# Engineering a nanobody against ribosomal protein uS8

The target was eukaryotic small ribosomal subunit protein uS8.

Target sequence: MVRMNVLAAALRCICNAEKRCKRQVLIRPCSKVTIKFLMVMIKHGYIGEFEVVDDHRGGKIIVNLNGRLNKCGVISPRFDVPINDMEKWTSNLLPSRQFGYVVLTTSGGIMDHEEARRKHVGGKILGFFF

Starting nanobody, numbered sequentially along the chain: EVQLVESGGGQVETGGSLRLSCQASGSSIEDYDMAWFRQRPGKEREFVATIDDDYNEATYGSSVKGRFTISRDNAKSTVYLQMNSLKPEDTAVYYCYAVRPGRSSWGQGTQVTVSS

In silico complex, binder last:
């Protein structure tokens, strides 16, 4: 595992659980970046709701799965993505222009590439899902 | 542990407006991402809106964008959902949700019914 792999491990667990047709997956530890990434996925309906359980350590996340997620993953390192480069990243990572999202950390928070475009902000890439 | 209580639900005619409130107790909401979800009859619970803890950035589900507005008043530990131009398909139980690392909480839900 690499230094930033809390999010990568979480997304890998989610991907694996979806492939096995599980209805829930447990993720640990709970991090702020992971929570915000999951909120973007919920916004677009790719996962169900999640809940955080206090275990007096790093916390745990229980994610409900709905079978709509095909793949998700982290991009490491978090390359800078200026507004002008957004199309290049979406073309390389997503199966088509109409499906999936690239997730960025920006000056306005963690958001998908469509929201970043609307707000005219660039950022650093975190990952993707489709 | 933060406890959430929704209010402001009720029956309203198509085209009407309602304002939901979510009162938090037991903790400040400054450090929480706050959200509204809803469960329509026979459907899964679905995302409605969220407001960020760090940036107060609001985002919305596509079916409510332009009609609903989420806001928060940290001094009153309250989150609001202003619902305008209501449609029968907005009929649901609306749930307030708070989350931060290590903690999350759901409210009990408040019923909104939009009649034709």
């Amino acid at each position: 595992m690499v230094r930033m792999n809390v999010l990568a491990a979480a997304l890998r667990c989610i991907c694996n659980a979806e492939k096995r047709c599980k209805r829930q997956v447990l993720i640990r530890p709970c991090s702020k970046v992971t929570i915000k990434f999951l909120m973007v996925m919920i916004k677009h309906g790719y996962i169900g709701e999640f809940e955080v359980v206090d275990d007096h350590r790093g916390g745990k996340i229980i994610v409900n799965l709905n079978g709509r997620l095909n793949k998700c993953g982290v991009i490491s390192p978090r390359f800078d993505v200026p507004i002008n480069d957004m199309e290049k990243w979406t073309s390389n990572l997503l199966p088509s222009r109409q499906f999936g999202y690239v997730v960025l950390t920006t000056s306005g928070g963690i958001m998908d590439h469509e929201e970043a475009r609307r707000k005219h902000v660039g950022g650093k890439i975190l990952g993707f899902f489709f | 542990e933060v406890q959430l209580v929704e209010s402001g639900g009720g029956q309203v005619e198509t085209g009407g407006s309602l304002r939901l409130s979510c009162q938090a107790s037991g903790s400040s909401i400054e450090d929480y991402d706050m959200a509204w979800f809803r469960q329509r009859p026979g459907k899964e619970r679905e995302f409605v809106a969220t407001i960020d803890d760090d940036y107060n950035e609001a985002t919305y589900g596509s079916s409510v964008k332009g009609r609903f507005t989420i806001s928060r008043d940290n001094a009153k530990s309250t989150v609001y959902l202003q619902m305008n131009s209501l449609k029968p398909e907005d009929t649901a139980v609306y749930y307030c949700y708070a989350v931060r690392p290590g903690r999350s909480s759901w409210g009990q839900g408040t019923q909104v019914t939009v009649s034709s």

All structures and effects on binding were computed rather than measured, with each outcome reflecting how a structure prediction model judged the interface.

## Mutant 1: D53L and Y55Q

The CDR2 changes D53L and Y55Q gave a mutant that severely underperformed the starting design in silico. Binder Asp53 had formed salt bridges with target Lys32 and Lys36, while binder Tyr55 had rested against target Gly108 and Gly109. The mutant could not be placed reliably on the target. Losing the charge, the ring or both may have been responsible, and the starting sequence remained the working design.

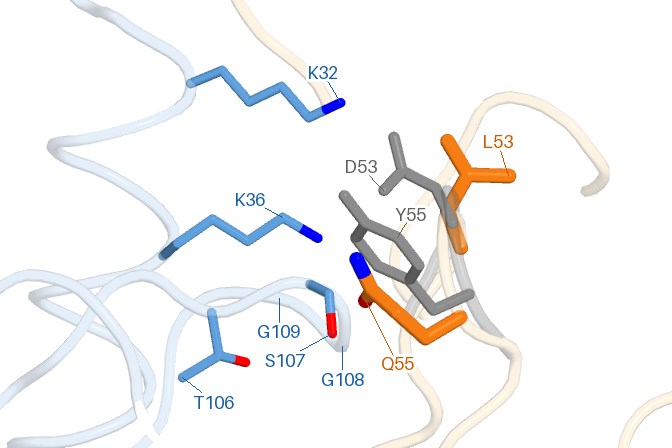
D53L and Y55Q are shown with target Lys32, Lys36 and Thr106 to Gly109, with old side chains in gray, new ones in orange and target residues in blue. Dashes in these pictures mark polar contacts in a single prediction; the text goes by what most predictions agree on, which may be fewer bonds.

## Mutant 2: Y55G

On its own, Y55G underperformed the working design by a wide margin in silico and was discarded. The tyrosine ring had covered target Gly108 and Gly109, whereas glycine made no lasting contact. Glycines leave a loop's backbone accessible, so this part of the target probably needed a binder side chain to lie against it. Elsewhere, binder Tyr97 gained packing with target Met39, but binder Glu57 came near the similarly charged target Glu115.

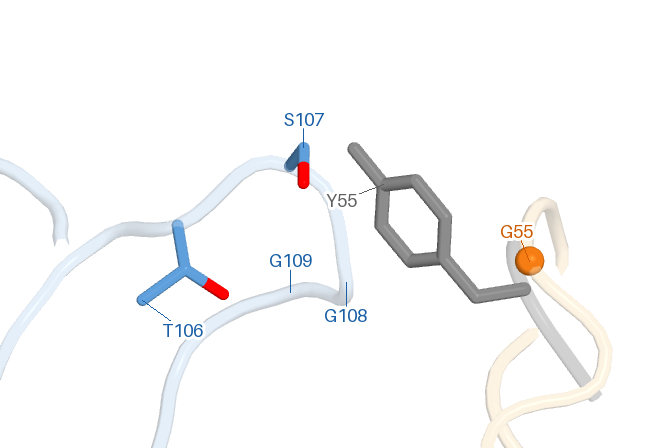
Y55G is shown beside target Thr106, Ser107, Gly108 and Gly109.

## Mutant 3: P101Q

In CDR3, P101Q greatly underperformed in silico and was not kept. Binder Pro101 had packed against Lys32 and Ile35 on a target helix. With glutamine there, the model found no dependable arrangement of the complex, leaving no new contacts to explain why this side chain fared so poorly.

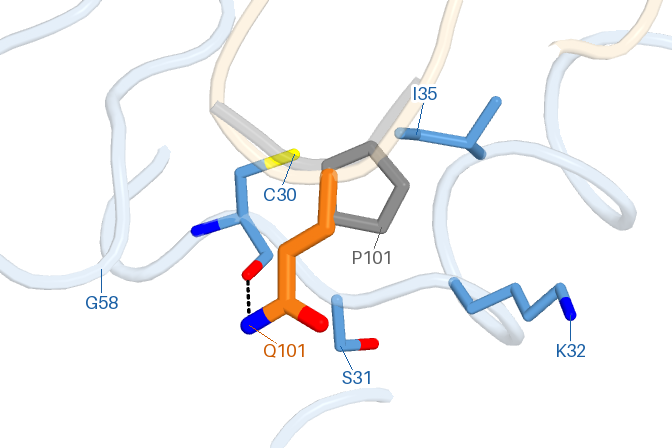
P101Q is shown with target Cys30, Ser31, Lys32 and Ile35.

## Mutant 4: S28T and D54E

Together, S28T and D54E outperformed the working design in silico, and both were carried forward. Binder position 28, in CDR1, had no persistent target contact as either serine or threonine. In CDR2, Glu54 preserved the salt bridge that aspartate had made with target Lys32. The longer acid may have reached the lysine more comfortably, but the contacts showed no clear cause, and neither change was tested alone.

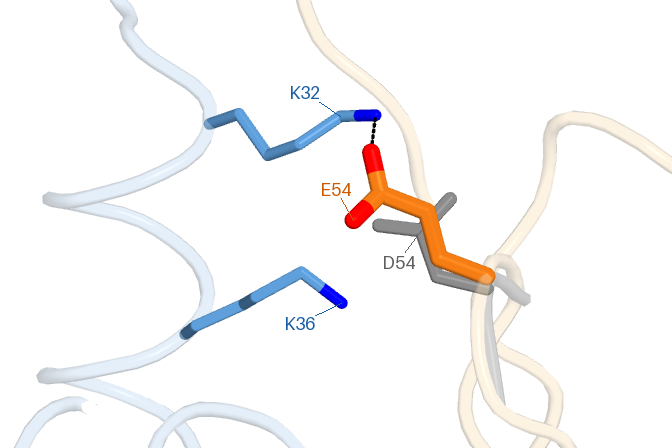
D54E is shown near target Lys32 and Lys36.

## Mutant 5: V99M

The V99M mutant heavily underperformed the new working design in silico, so valine stayed. In CDR3, Val99 had nestled against the hydrophobic target residues Ile35 and Val52. Methionine is also nonpolar, yet it yielded no trustworthy model of the complex. Its long, flexible chain may have fitted poorly where a compact, beta-branched residue had sat.

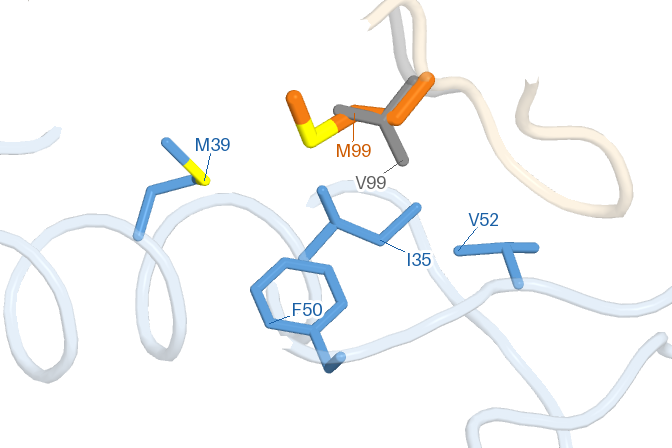
V99M is shown among target Ile35, Met39, Phe50 and Val52.

## Mutant 6: R103G

With R103G in CDR3, the nanobody outperformed the working design in silico and replaced it. Binder Arg103 had only grazed target Val52 and Asp54, and glycine kept just a faint contact with that valine. The gains lay elsewhere: binder Ser104 formed a backbone-to-backbone hydrogen bond with target Val52, and binder Glu57 packed against target Lys119. Glycine permits backbone angles that other residues disfavor, which may have let CDR3 settle against the target strand.

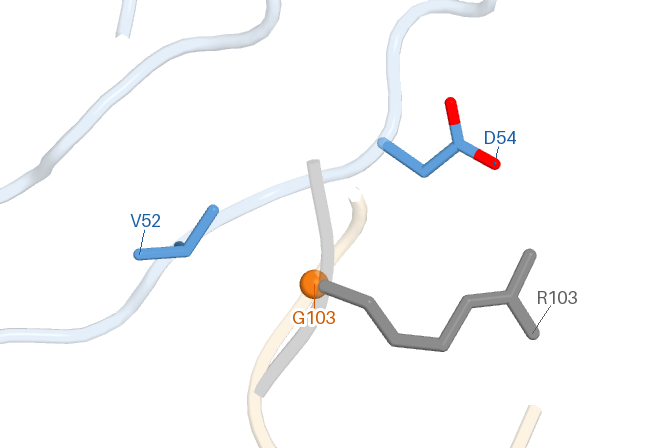
R103G is shown next to target Val52 and Asp54.

## Mutant 7: D53Q and R100Y

Combining D53Q with R100Y left performance essentially unchanged in silico, and neither was adopted. Binder Gln53 only brushed target Lys32 and Lys36, giving up the aspartate's salt bridges. In CDR3, Tyr100 touched target Ile35 and Val52 as lightly as arginine had. Binder Glu57 also lost its packing with target Lys119. The charge at binder position 53 thus appeared dispensable here, perhaps because neighboring acids engaged the same lysines.

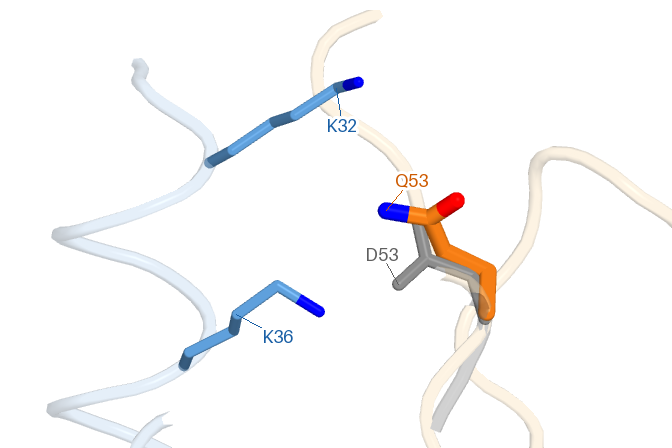
D53Q is shown with target Lys32 and Lys36.

## Mutant 8: P101I

P101I performed on a par with the working design in silico, and proline was retained. Where proline had met target Lys32 and Ile35, isoleucine lay against the adjacent target loop at Cys30 and Ser31. Packing between binder Glu57 and target Lys119 was lost. The new loop contacts may have made up for those given up, suggesting that the proline ring was not essential in this design.

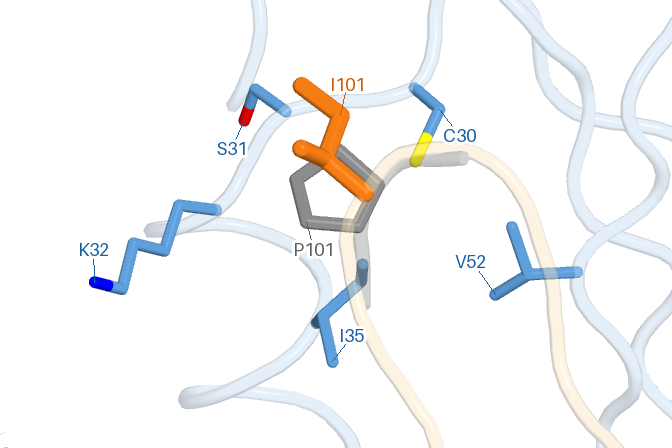
P101I is shown with target Cys30, Ser31, Lys32, Ile35 and Val52.

## Mutant 9: Y55F

The Y55F mutant roughly matched the working design in silico and was set aside. Phenylalanine covered target Ser107, Gly108 and Gly109, just as tyrosine did in the working design, although binder Glu57 no longer packed against target Lys119. Because the two side chains differ only by a hydroxyl group, that group seemed to contribute little.

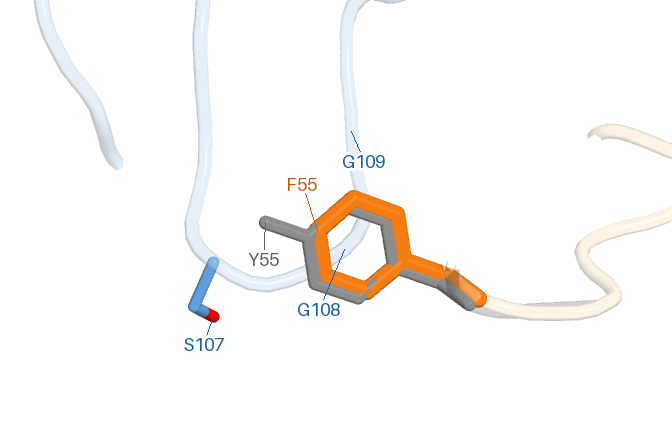
Y55F is shown against target Ser107, Gly108 and Gly109.

## Mutant 10: A58L and S104W

A mutant carrying A58L and S104W sharply underperformed in silico, and both changes were dropped. In CDR2, Ala58 had made only glancing contact with target Glu115 and Lys119. Binder Ser104 had been much more involved, hydrogen bonding to target Glu51 and to the backbone of target Val52, against which it also packed. No convincing complex emerged for the mutant. Bulky tryptophan plausibly disrupted the close fit along the strand, although the leucine could also have been at fault.

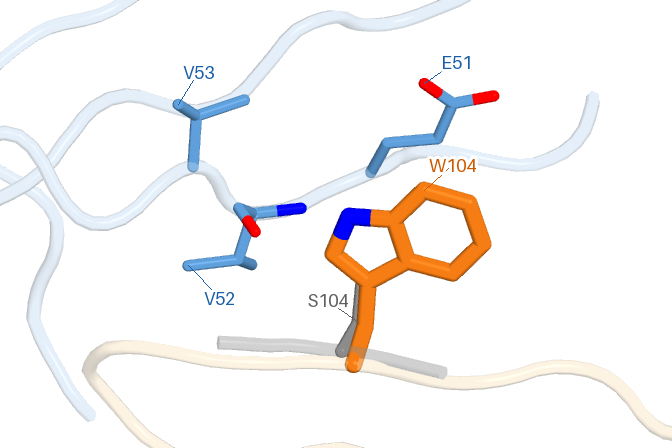
S104W is shown alongside target Glu51, Val52 and Val53.

## Mutant 11: P101L

P101L neither outperformed nor underperformed appreciably in silico, so the working design stood. Like isoleucine, leucine exchanged proline's contacts with target Lys32 and Ile35 for target Cys30 and Ser31. Binder Asp33, in CDR1, additionally packed against target Lys36. The loop appeared to accommodate either aliphatic side chain without rewarding it.

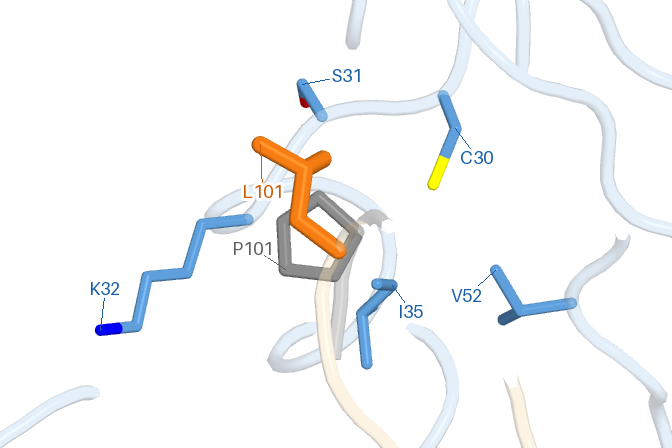
P101L is shown near target Cys30, Ser31, Lys32 and Ile35.

## Mutant 12: Y55R

Y55R came out about level in silico and was not carried forward. Arginine preserved tyrosine's packing across target Ser107 to Gly109 and added a hydrogen bond to the backbone of that serine. Its flat guanidinium group may have stood in for the ring. Any benefit was possibly offset elsewhere, as binder Asp52 lost its salt bridge to target Lys36 and binder Glu57 its packing with target Lys119.

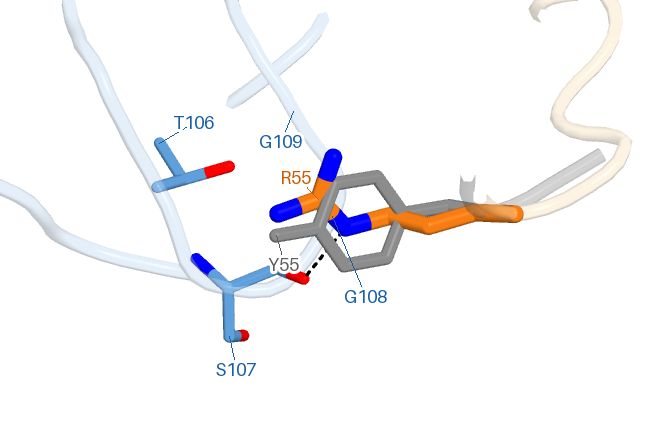
Y55R is shown with target Thr106, Ser107, Gly108 and Gly109.

## Mutant 13: D52E and V99I

The pairing of D52E and V99I made little difference in silico, and neither was kept. In CDR2, Glu52 maintained the aspartate's salt bridge with target Lys36. Binder Ile99 retained valine's contacts with target Ile35 and Val52 and also reached target Phe50, while binder Glu57 stopped packing against target Lys119. Isoleucine shares valine's beta branch, which may explain why it was tolerated where methionine had not been.

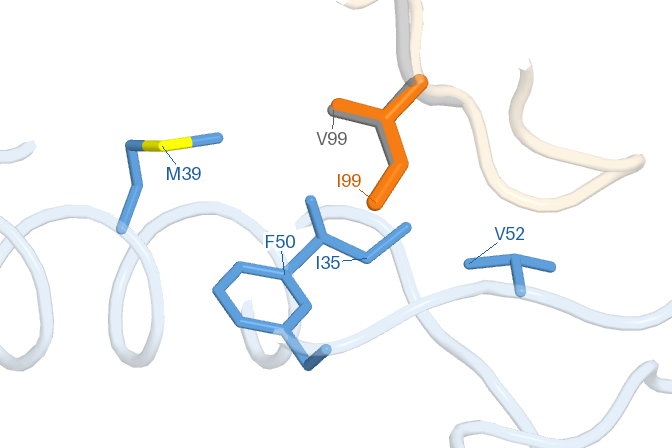
V99I is shown among target Ile35, Met39, Phe50 and Val52.

## Mutant 14: Y55T and P101S

With Y55T and P101S, the mutant was comparable in silico to the working design, which stayed in place. Binder Thr55 covered less of the target loop than tyrosine, but packed against its Gly108 and hydrogen bonded to that residue's backbone. Binder Ser101 traded proline's packing for light contact with target Cys30, Ile35 and Val52. Unlike glycine, threonine still engaged the loop, and its hydrogen bond may have compensated for its smaller surface.

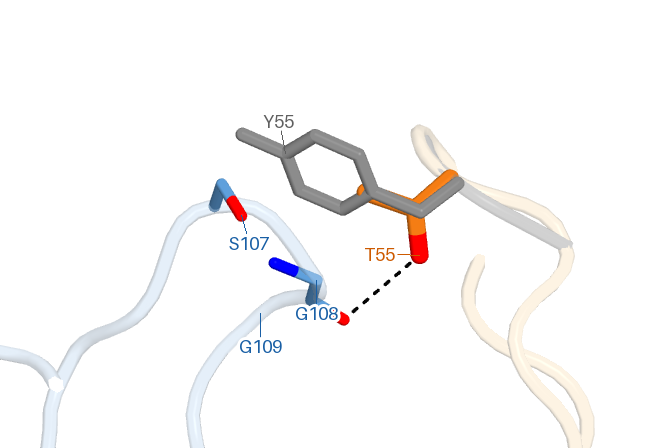
Y55T is shown beside target Ser107, Gly108 and Gly109.

## Mutant 15: T59D and P101N

Introducing T59D and P101N produced a near tie in silico, and the working design was unchanged. In CDR2, Asp59 kept threonine's packing against target Lys43 and formed salt bridges with that lysine and target Arg118. However, it also pressed against target Glu115 and approached target Asp112, so repulsion may have cancelled the attraction. Binder Asn101 shifted from proline's partners to target Cys30 and Ser31. The contacts did not explain why asparagine was tolerated here when glutamine had not been in the starting design.

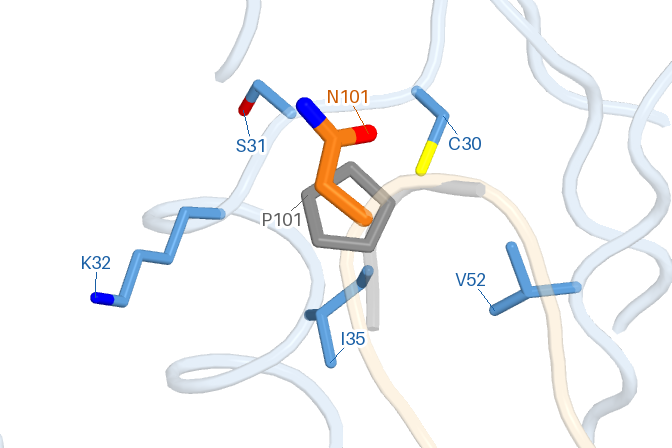
P101N is shown with target Cys30, Ser31, Lys32, Ile35 and Val52.

## Mutant 16: E57L

The CDR2 change E57L outperformed the working design in silico and was incorporated. Binder Glu57 had both packed against target Lys119 and formed a salt bridge with it. Leucine gave up the charge pairing, kept the packing and extended it to target Gly109 and Met111. Binder Pro101 also gained contact with target Ser31. Methionine and the hydrocarbon stem of lysine offer a nonpolar surface, which probably suited leucine better than an acid.

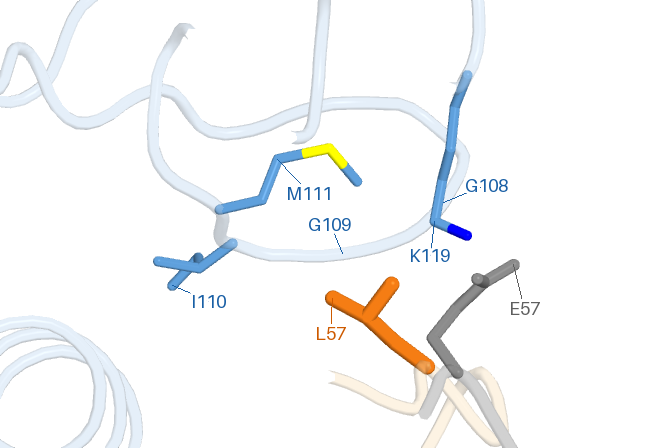
E57L is shown with target Gly109, Ile110, Met111 and Lys119.

## Mutant 17: E54Q

E54Q performed much like the updated working design in silico and was not adopted. Binder Glu54 had formed a salt bridge with target Lys32, whereas the similarly sized but neutral glutamine held no consistent contact. That bridge apparently added little in this setting, possibly because binder Asp53 also paired with the lysine.

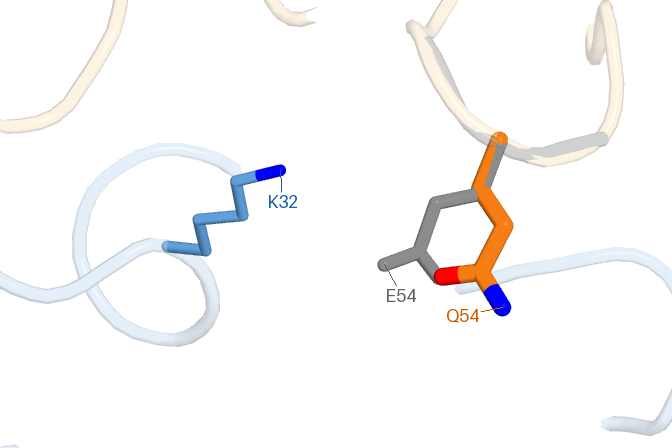
E54Q is shown near target Lys32.

## The resulting design

The best design overall carried S28T, D54E, E57L and R103G. It far outperformed the starting nanobody in silico, and its interface was predicted with confidence.

Final sequence: EVQLVESGGGQVETGGSLRLSCQASGSTIEDYDMAWFRQRPGKEREFVATIDDEYNLATYGSSVKGRFTISRDNAKSTVYLQMNSLKPEDTAVYYCYAVRPGGSSWGQGTQVTVSS

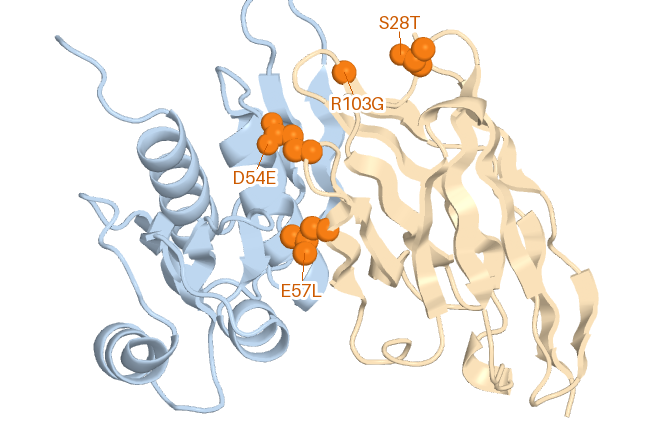
The whole final complex is shown with the target in pale blue, the binder in pale orange and side chains that differ from the start as orange spheres.

## What uS8 wanted from a binder

In CDR2, the predictions favored nonpolar leucine over glutamate at position 57, facing target Gly109, Met111 and Lys119. Binder position 55 needed a side chain that engaged the target loop around Gly108. Tyrosine, phenylalanine and arginine served, as did threonine in a paired change. Acids at binder positions 33, 52, 53 and 54 complemented target Lys32 and Lys36, although individual salt bridges appeared expendable.

In CDR3, the predictions favored a beta-branched hydrophobic residue at 99 against target Ile35 and Val52, glycine at binder position 103, and a small hydrogen-bonding serine at 104 beside the target strand. Binder position 101 accepted several replacements, none clearly better than proline.

Other modelled contacts were never varied, so their importance remained untested. Binder Tyr97 hydrogen bonded to the backbone of target Phe50, framework Phe37 and Phe47 covered the target helix around Ile42, and framework Arg45 and Trp106 engaged target Glu49.

The predictions argued against glycine at binder position 55, methionine at 99 and, at least in the starting design, glutamine at 101. They also disfavored D53L with Y55Q and A58L with S104W. Overall, they appeared to reward well-fitted packing and backbone hydrogen bonding along the target strand more than additional salt bridges.